The binder, a nanobody, covers a surface of a BrnT family toxin from Hyphomicrobiales made of exposed strands, the end of a helix and a projecting turn.

Target: MGQNATCSWHDEKREIVFRSRGIDFADLEAFFCDSQAIVRLDDRRDYGEQRFNMLAREFGVVLNITFTPRAGRYHLISARIANRKEREIYAEAKR

Starting nanobody: QVQLQESGGGLVQAGGSLRLSCAGSGRISSFLYVAWFRQAPGKEREFVSSIFIGNNATVYRDSVKGRFTIARDNAANAVYLQMNSLKPEDTAVYYCAAEEQGSDTYYWGQGTQVTVSS

This is the structural model for those sequences.
């Protein structure tokens, strides 16, 4: 189990996502400060806890981050670059 | 020990509105999130809505989206849930919950009854 001030993760998942997508969970704290972020409930199937998908931008990129709040941190489940539809949704929700 | 307190519940006719408030002895800014759950008789507690304190992002279960609004009231140090276009299926005890940022501390309120008559 890895963590920083804002996020936590399983170290094995961190390695997999980094090697396959170039996204390091340890760098994702800033995405949770994006005031334009869009968060939706991921309520398909019984997860046993509430899971969320967030579209957020930082470092010039929009990510889709899957997380669940746990033990005072955002526990990171997965992260990927937002696809074209998701980038359009993010841009159109501007405030 | 910090406790959350809900208020604003009551009896209302279908199509009506209520505003629930969630306040506690601690500062809202110390929380990771504030969330609303509800439980109808004989059913499991279900997620309704949340607000994430760090970015103010809001989330709604699909059945309440467009009808319910969650927001912070910084002046009152509270989070409220504005419930519009209420339906009998919204009848439940509503609970607020919050998780302290950076610790294992989690708070639930005692609940407030919302009853929507047809």
């Amino acid at each position: 189990m890895g963590q920083n001030a804002t996020c936590s993760w399983h170290d094995e998942k961190r390695e997999i996502v980094f090697r396959s997508r170039g996204i390091d969970f340890a760098d994702l704290e800033a995405f949770f400060c994006d005031s334009q972020a869009i968060v939706r409930l991921d309520d398909r199937r019984d997860y046993g806890e509430q899971r969320f998908n967030m579209l957020a931008r930082e470092f010039g990129v929009v990510l889709n981050i899957t997380f669940t709040p746990r033990a005072g941190r955002y526990h990171l489940i997965s992260a990927r670059i937002a696809n074209r539809k998701e980038r359009e949704i993010y841009a159109e929700a501007k405030r | 020990q910090v406790q959350l307190q809900e208020s604003g519940g009551g009896l209302v006719q279908a199509g009506g509105s209520l505003r629930l408030s969630c306040a506690g002895s601690g500062r809202i800014s110390s929380f990771l999130y504030v969330a609303w759950f509800r439980q109808a008789p004989g059913k499991e507690r279900e997620f309704v809505s949340s607000i994430f304190i760090g970015n103010n992002a809001t989330v709604y279960r699909d059945s309440v989206k467009g009808r319910f609004t969650i927001a912070r009231d910084n002046a009152a140090n509270a989070v409220y849930l504005q419930m519009n276009s209420l339906k009998p299926e919204d009848t439940a005890v509503y609970y607020c919950a919050a998780e302290e940022q950076g610790s294992d501390t989690y708070y639930w309120g005692q609940g407030t009854q919302v009853t929507v008559s047809s």

Numbering is sequential along each chain, not by an antibody scheme. Every structure here, and every gain, loss or tie, is computed rather than measured. Each mutant is built on and compared with the incumbent, the best design so far, and all replacements are in the binder.

## Mutant 1

Problem. Glu100 in CDR3 only grazes target Gly72. What does p.Glu100Leu do?

Solution. Predicted affinity is essentially unchanged. Leucine also just brushes Gly72, so the charge seems to matter little. The incumbent stays.

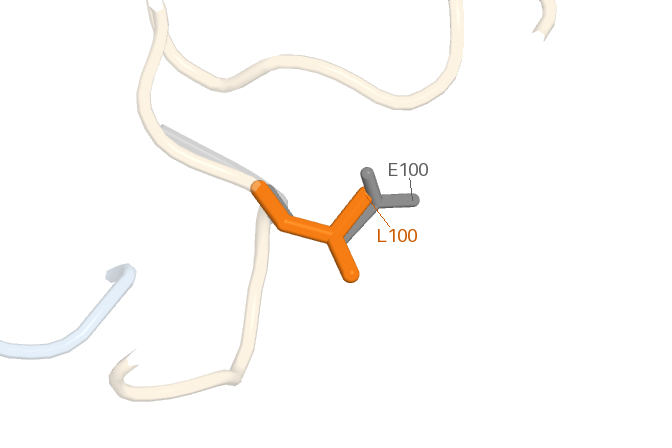
Binder p.Glu100Leu, old side chain gray and new orange, with no target residue (blue in close-ups) near enough to draw. Each close-up shows one of several predicted models, with close polar atoms joined by dashes; only those that persist from model to model count as bonds in the text.

## Mutant 2

Problem. In CDR3, Gln101 skims target Gly72, while Gly102 hydrogen-bonds to it backbone to backbone. How does p.Gln101Thr/p.Gly102Tyr fare?

Solution. It is predicted to destabilize the complex greatly and is dropped. No reliable pose emerges. The backbone pairing may need glycine's flexibility, though either replacement could be responsible.

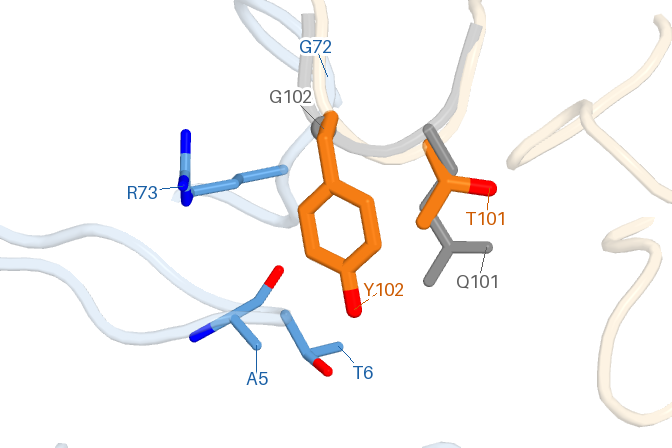
p.Gln101Thr/p.Gly102Tyr overlaid on the incumbent's pose, near target Gly72 and Arg73.

## Mutant 3

Problem. Gly54 in CDR2 lightly touches target Phe32, Cys33 and Tyr74. What follows from p.Gly54Ser?

Solution. Predicted affinity is far lower, so Gly54 stays. The binder's placement becomes uncertain; perhaps a hydroxyl suits this largely nonpolar patch poorly.

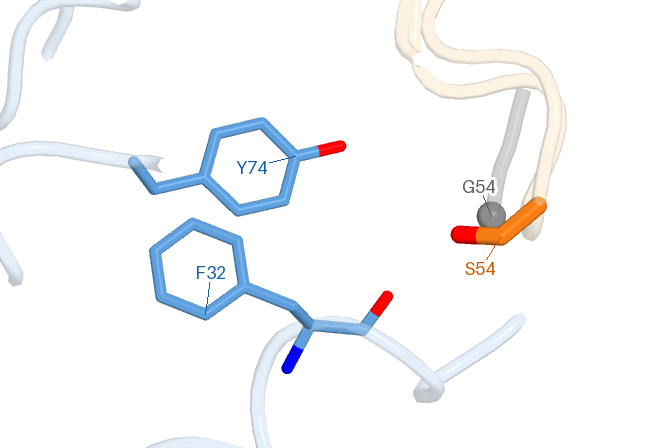
p.Gly54Ser overlaid on the incumbent's pose, beside target Phe32 and Tyr74.

## Mutant 4

Problem. Leu32 in CDR1 rests against target Gly72, Arg73 and Tyr74, hydrogen-bonding through backbone to the last. Val59 in CDR2 lies on target Val39, Arg40, Leu41 and Phe52. What about p.Leu32His/p.Val59Ala?

Solution. The pair is predicted to destabilize the complex and is discarded. No pose is trustworthy, but both replacements plausibly sacrifice hydrophobic packing.

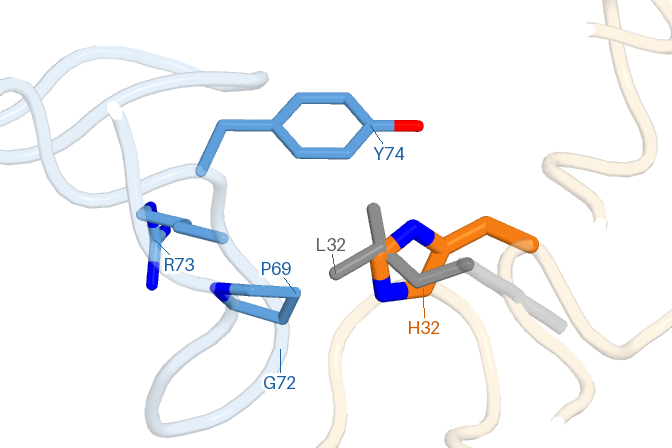
The p.Leu32His replacement overlaid on the incumbent's pose, near target Pro69, Gly72, Arg73 and Tyr74.

## Mutant 5

Problem. Leu32 sits on target Gly72 to Tyr74, and Asn55 in CDR2 meets target Phe32 and Cys33. What does p.Leu32Tyr/p.Asn55Ser do?

Solution. Predicted affinity is lower, and the incumbent holds. The docking is unresolved: tyrosine may fit badly, serine may be too short, or both.

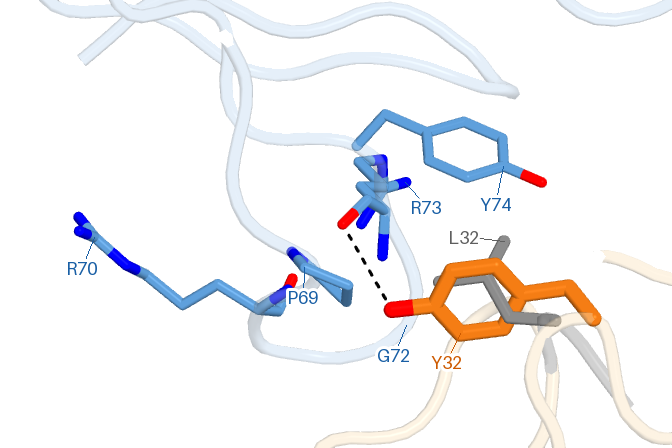
The p.Leu32Tyr replacement beside target Pro69, Arg70, Gly72, Arg73 and Tyr74.

## Mutant 6

Problem. Glu99 in CDR3 hydrogen-bonds to the backbone of target Ala71 and Gly72, and Gln101 grazes Gly72. How does p.Glu99Gln/p.Gln101Ser compare?

Solution. The predicted effect is neutral, and neither replacement is kept. Gln99 retains the Gly72 bond and trades the Ala71 bond for packing against target Arg70; Ser101 remains peripheral. An amide apparently serves about as well as a carboxylate.

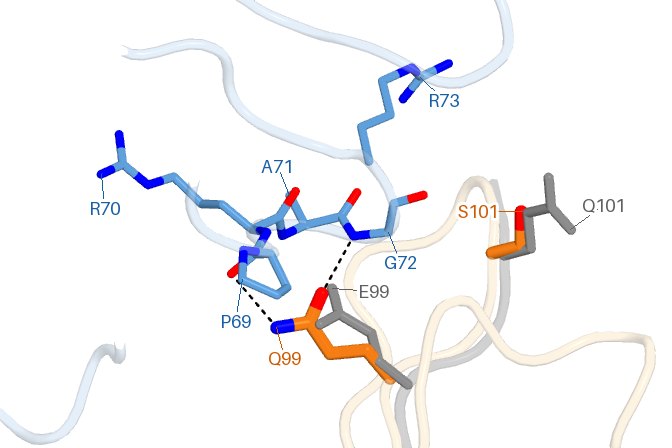
p.Glu99Gln/p.Gln101Ser beside target Pro69 through Arg73.

## Mutant 7

Problem. Leu32 and Glu99 both contact the target's turn at Gly72. What happens with p.Leu32Phe/p.Glu99Tyr?

Solution. These replacements are predicted to destabilize the complex and are set aside. With no dependable pose, crowding by the rings or loss of glutamate's hydrogen bonds is only a guess.

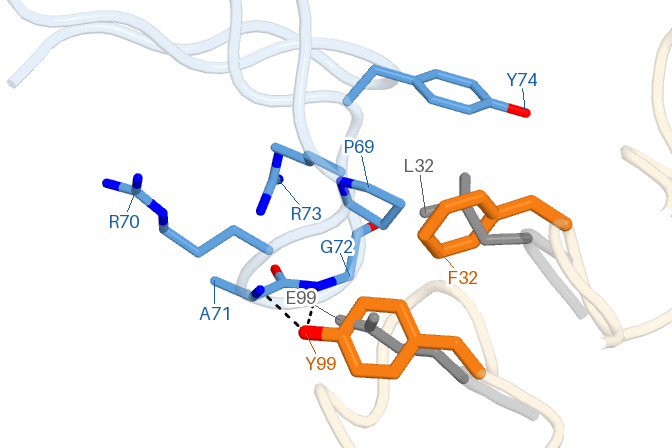
p.Leu32Phe/p.Glu99Tyr beside target Pro69 through Tyr74.

## Mutant 8

Problem. Asn55 leans on target Phe32 and Cys33. What does p.Asn55Gln do?

Solution. Predicted affinity is higher, making this the incumbent. Gln55 hydrogen-bonds to target Tyr74 and the backbone of target Phe32, and packs against Ala37. The extra methylene probably brings the amide within reach of these partners. Elsewhere, binder Phe37 and Glu99 gain contact with target Gln50 and Arg70 respectively, while binder Phe52 leaves target Tyr74.

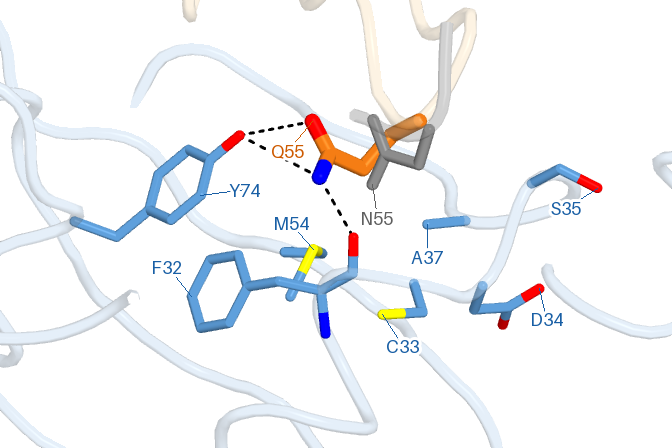
p.Asn55Gln among target Phe32, Cys33, Ala37 and Tyr74.

## Mutant 9

Problem. In CDR1, Leu32 covers target Gly72 to Tyr74, and Tyr33 lies against target Pro69. What about p.Leu32Ile/p.Tyr33Arg?

Solution. Predicted affinity is much lower, and the pair is dropped. The model settles on no convincing pose. Arginine removes a ring that suits proline and isoleucine branches closer to the backbone; either might disturb the fit.

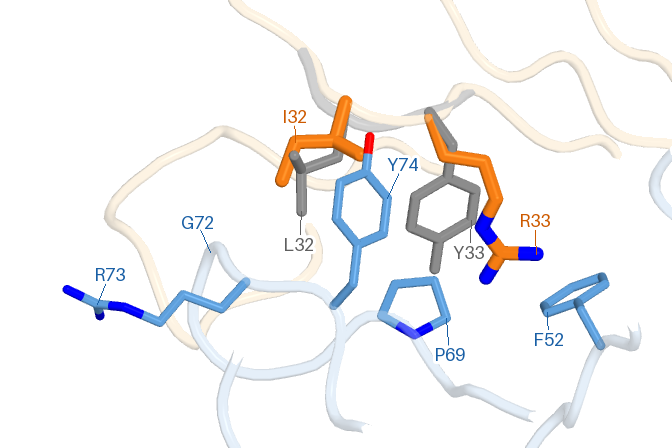
p.Leu32Ile/p.Tyr33Arg overlaid on the incumbent's pose, near target Phe52, Pro69 and Tyr74.

## Mutant 10

Problem. Gly54 now brushes target Ser35, and Asp104 in CDR3 grazes target Ala71. How does p.Gly54Ile/p.Asp104Ala fare?

Solution. It is predicted to stabilize the complex greatly, and both replacements carry forward. Ile54 lightly touches target Phe32, Cys33, Ser35 and Tyr74, while Ala104 still grazes Ala71. Isoleucine may suit the patch that serine did not, but such faint contacts hardly explain the gain, and neither replacement can be credited separately.

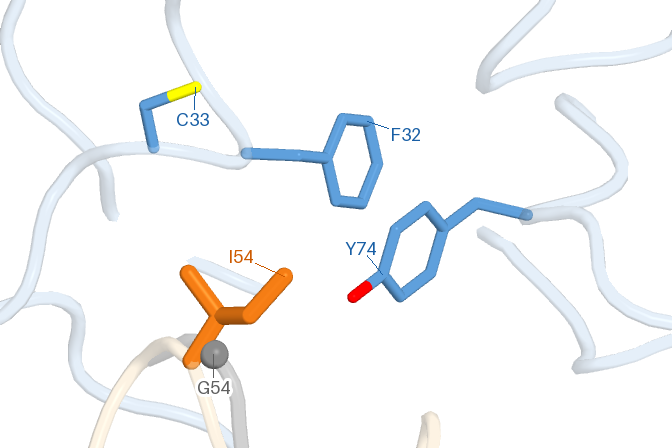
The p.Gly54Ile replacement beside target Phe32, Cys33 and Tyr74.

## Mutant 11

Problem. Binder Phe52 in CDR2 nestles among target Val39, Phe52, Phe67 and Pro69. What does p.Phe52Met do?

Solution. Predicted affinity is far lower, so phenylalanine stays. The pose becomes unreliable. Methionine is hydrophobic too, which suggests that this aromatic patch needs the flat ring itself.

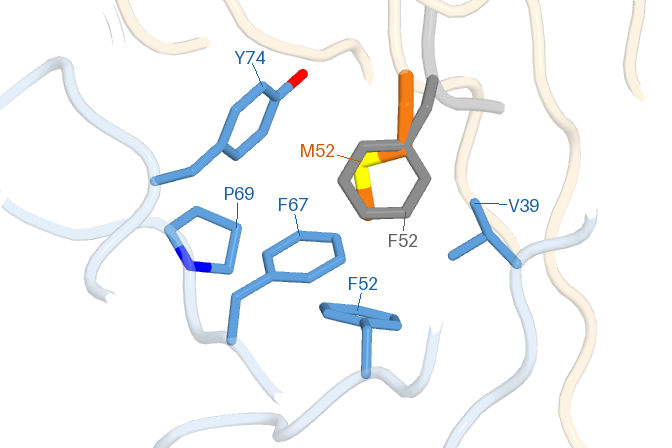
p.Phe52Met facing target Val39, Phe52, Phe67, Pro69 and Tyr74.

## Mutant 12

Problem. Ala57 in CDR2 sits against target Val39. What follows from p.Ala57Trp?

Solution. It is predicted to destabilize the complex severely and is rejected. Trp57 reaches target Phe32, Ala37, Val39 and Met54, and some new contacts form elsewhere. However, binder Phe52 loses target Val39, Gln55 loses Ala37, and Leu32 loses Pro69. The bulky ring probably displaces well-seated neighbors.

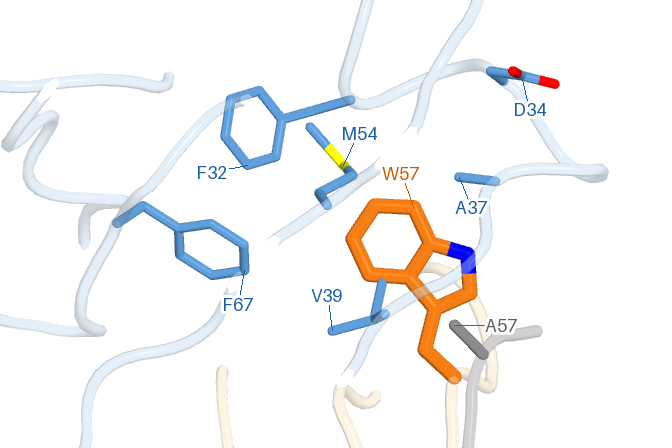
p.Ala57Trp among target Phe32, Ala37, Val39 and Met54.

## Mutant 13

Problem. Glu100 still skims target Gly72. What does the charge reversal p.Glu100Arg do?

Solution. Predicted affinity holds about level, and the incumbent remains. Arginine is just as marginal a contact. As with leucine, the side chain probably contributes little.

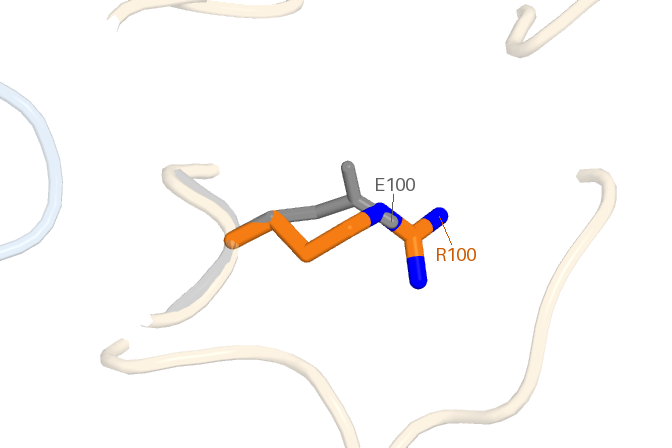
p.Glu100Arg, with no target residue near enough to draw.

## Mutant 14

Problem. Binder Phe52 packs against target Val39, Phe52, Phe67 and Pro69, and Gly102 pairs with the target's Gly72 backbone. What about p.Phe52Ile/p.Gly102Ile?

Solution. A large destabilization is predicted, and both are discarded. No clear binding mode appears. Losing the ring could suffice, as with methionine, so the cost of replacing Gly102 remains unknown.

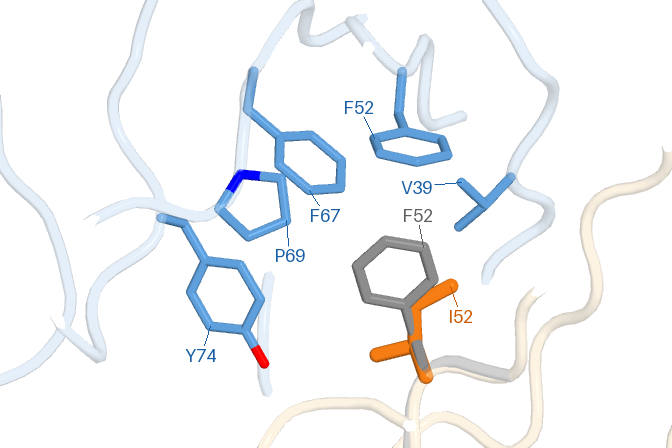
The p.Phe52Ile replacement overlaid on the incumbent's pose, facing target Val39, Phe52, Phe67 and Pro69.

## Mutant 15

Problem. Tyr106 in CDR3 makes no lasting contact with the target. What does p.Tyr106Thr do?

Solution. It is predicted to stabilize the complex and becomes the incumbent. Thr106 also stays clear of the target, and Leu32 loses its contact with target Pro69. The contacts do not explain the gain; an effect on loop shape is possible.

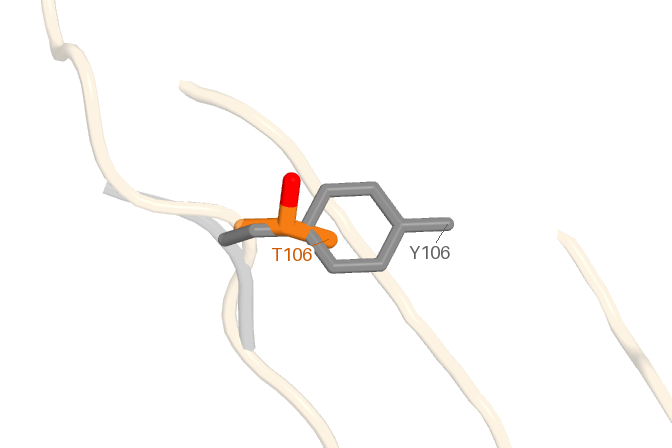
p.Tyr106Thr, with no target residue near enough to draw.

## Mutant 16

Problem. Leu32 rests on target Gly72, Arg73 and Tyr74. How does p.Leu32Ser fare?

Solution. Predicted affinity is much lower, so leucine stays. Ser32 merely grazes Tyr74, and Glu99 loses its bond to target Ala71, although Ala104 now packs there. Serine is probably too small and polar to cover the turn.

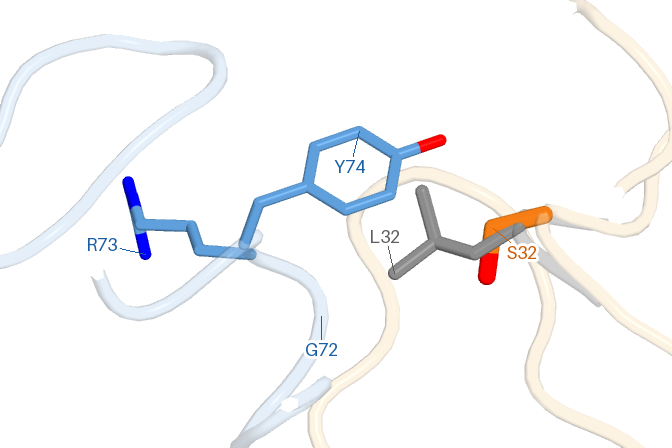
p.Leu32Ser beside target Gly72, Arg73 and Tyr74.

## Mutant 17

Problem. Ile54 now packs against target Cys33. What does p.Ile54Trp do?

Solution. Predicted affinity is lower, and isoleucine stays. Tryptophan meets the same Cys33 without gaining a partner. Together with the serine result, this suggests that the site prefers moderate nonpolar bulk.

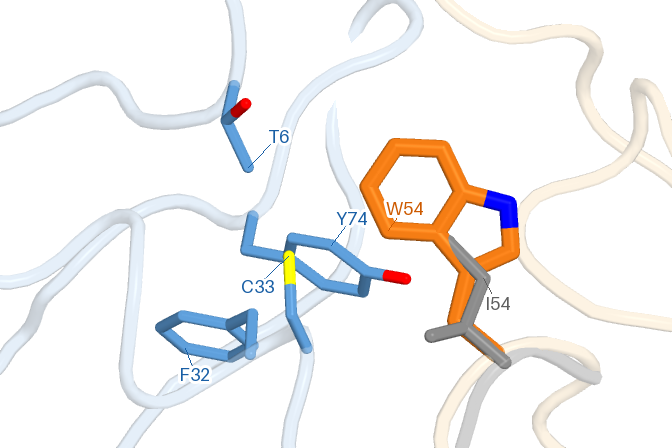
p.Ile54Trp near target Thr6, Phe32, Cys33 and Tyr74.

## What the target wants

The best design is mutant 15, carrying p.Gly54Ile/p.Asn55Gln/p.Asp104Ala/p.Tyr106Thr. Its interface is confidently modelled, and its predicted affinity is far higher than the starting nanobody's.

Final nanobody: QVQLQESGGGLVQAGGSLRLSCAGSGRISSFLYVAWFRQAPGKEREFVSSIFIIQNATVYRDSVKGRFTIARDNAANAVYLQMNSLKPEDTAVYYCAAEEQGSATTYWGQGTQVTVSS

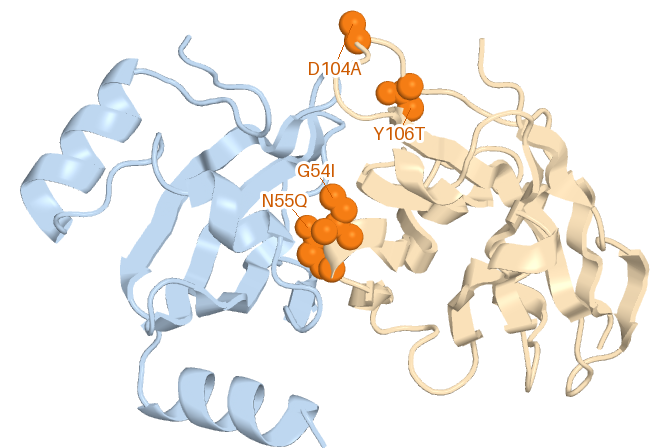
The final complex, target pale blue and binder pale orange, with side chains that differ from the start as orange spheres.

On the target's strands, the predictions favor an aromatic ring at binder position 52, against target Val39, Phe52, Phe67 and Pro69, with a small Ala57 nearby. Binder Tyr33, Phe47 and Val59 extend this packing, though none was tested alone. Near the helix end, they favor Gln55, long enough to hydrogen-bond to target Phe32 and Tyr74, and a medium-sized hydrophobic residue at binder position 54, against target Cys33.

At the target's Gly72 turn, they favor binder Leu32, a hydrogen-bonding glutamate or glutamine at 99, and backbone pairing by Gly102 and Ser103. Binder position 100 is permissive. Thr106 helps for unclear reasons, and Ala104 is supported only alongside Ile54.

The predictions disfavor serine at binder position 32 or 54, tryptophan at 54 or 57, and loss of the ring at 52. Every mutant replacing Leu32 or Gly102 also fared worse, though most carried a second replacement.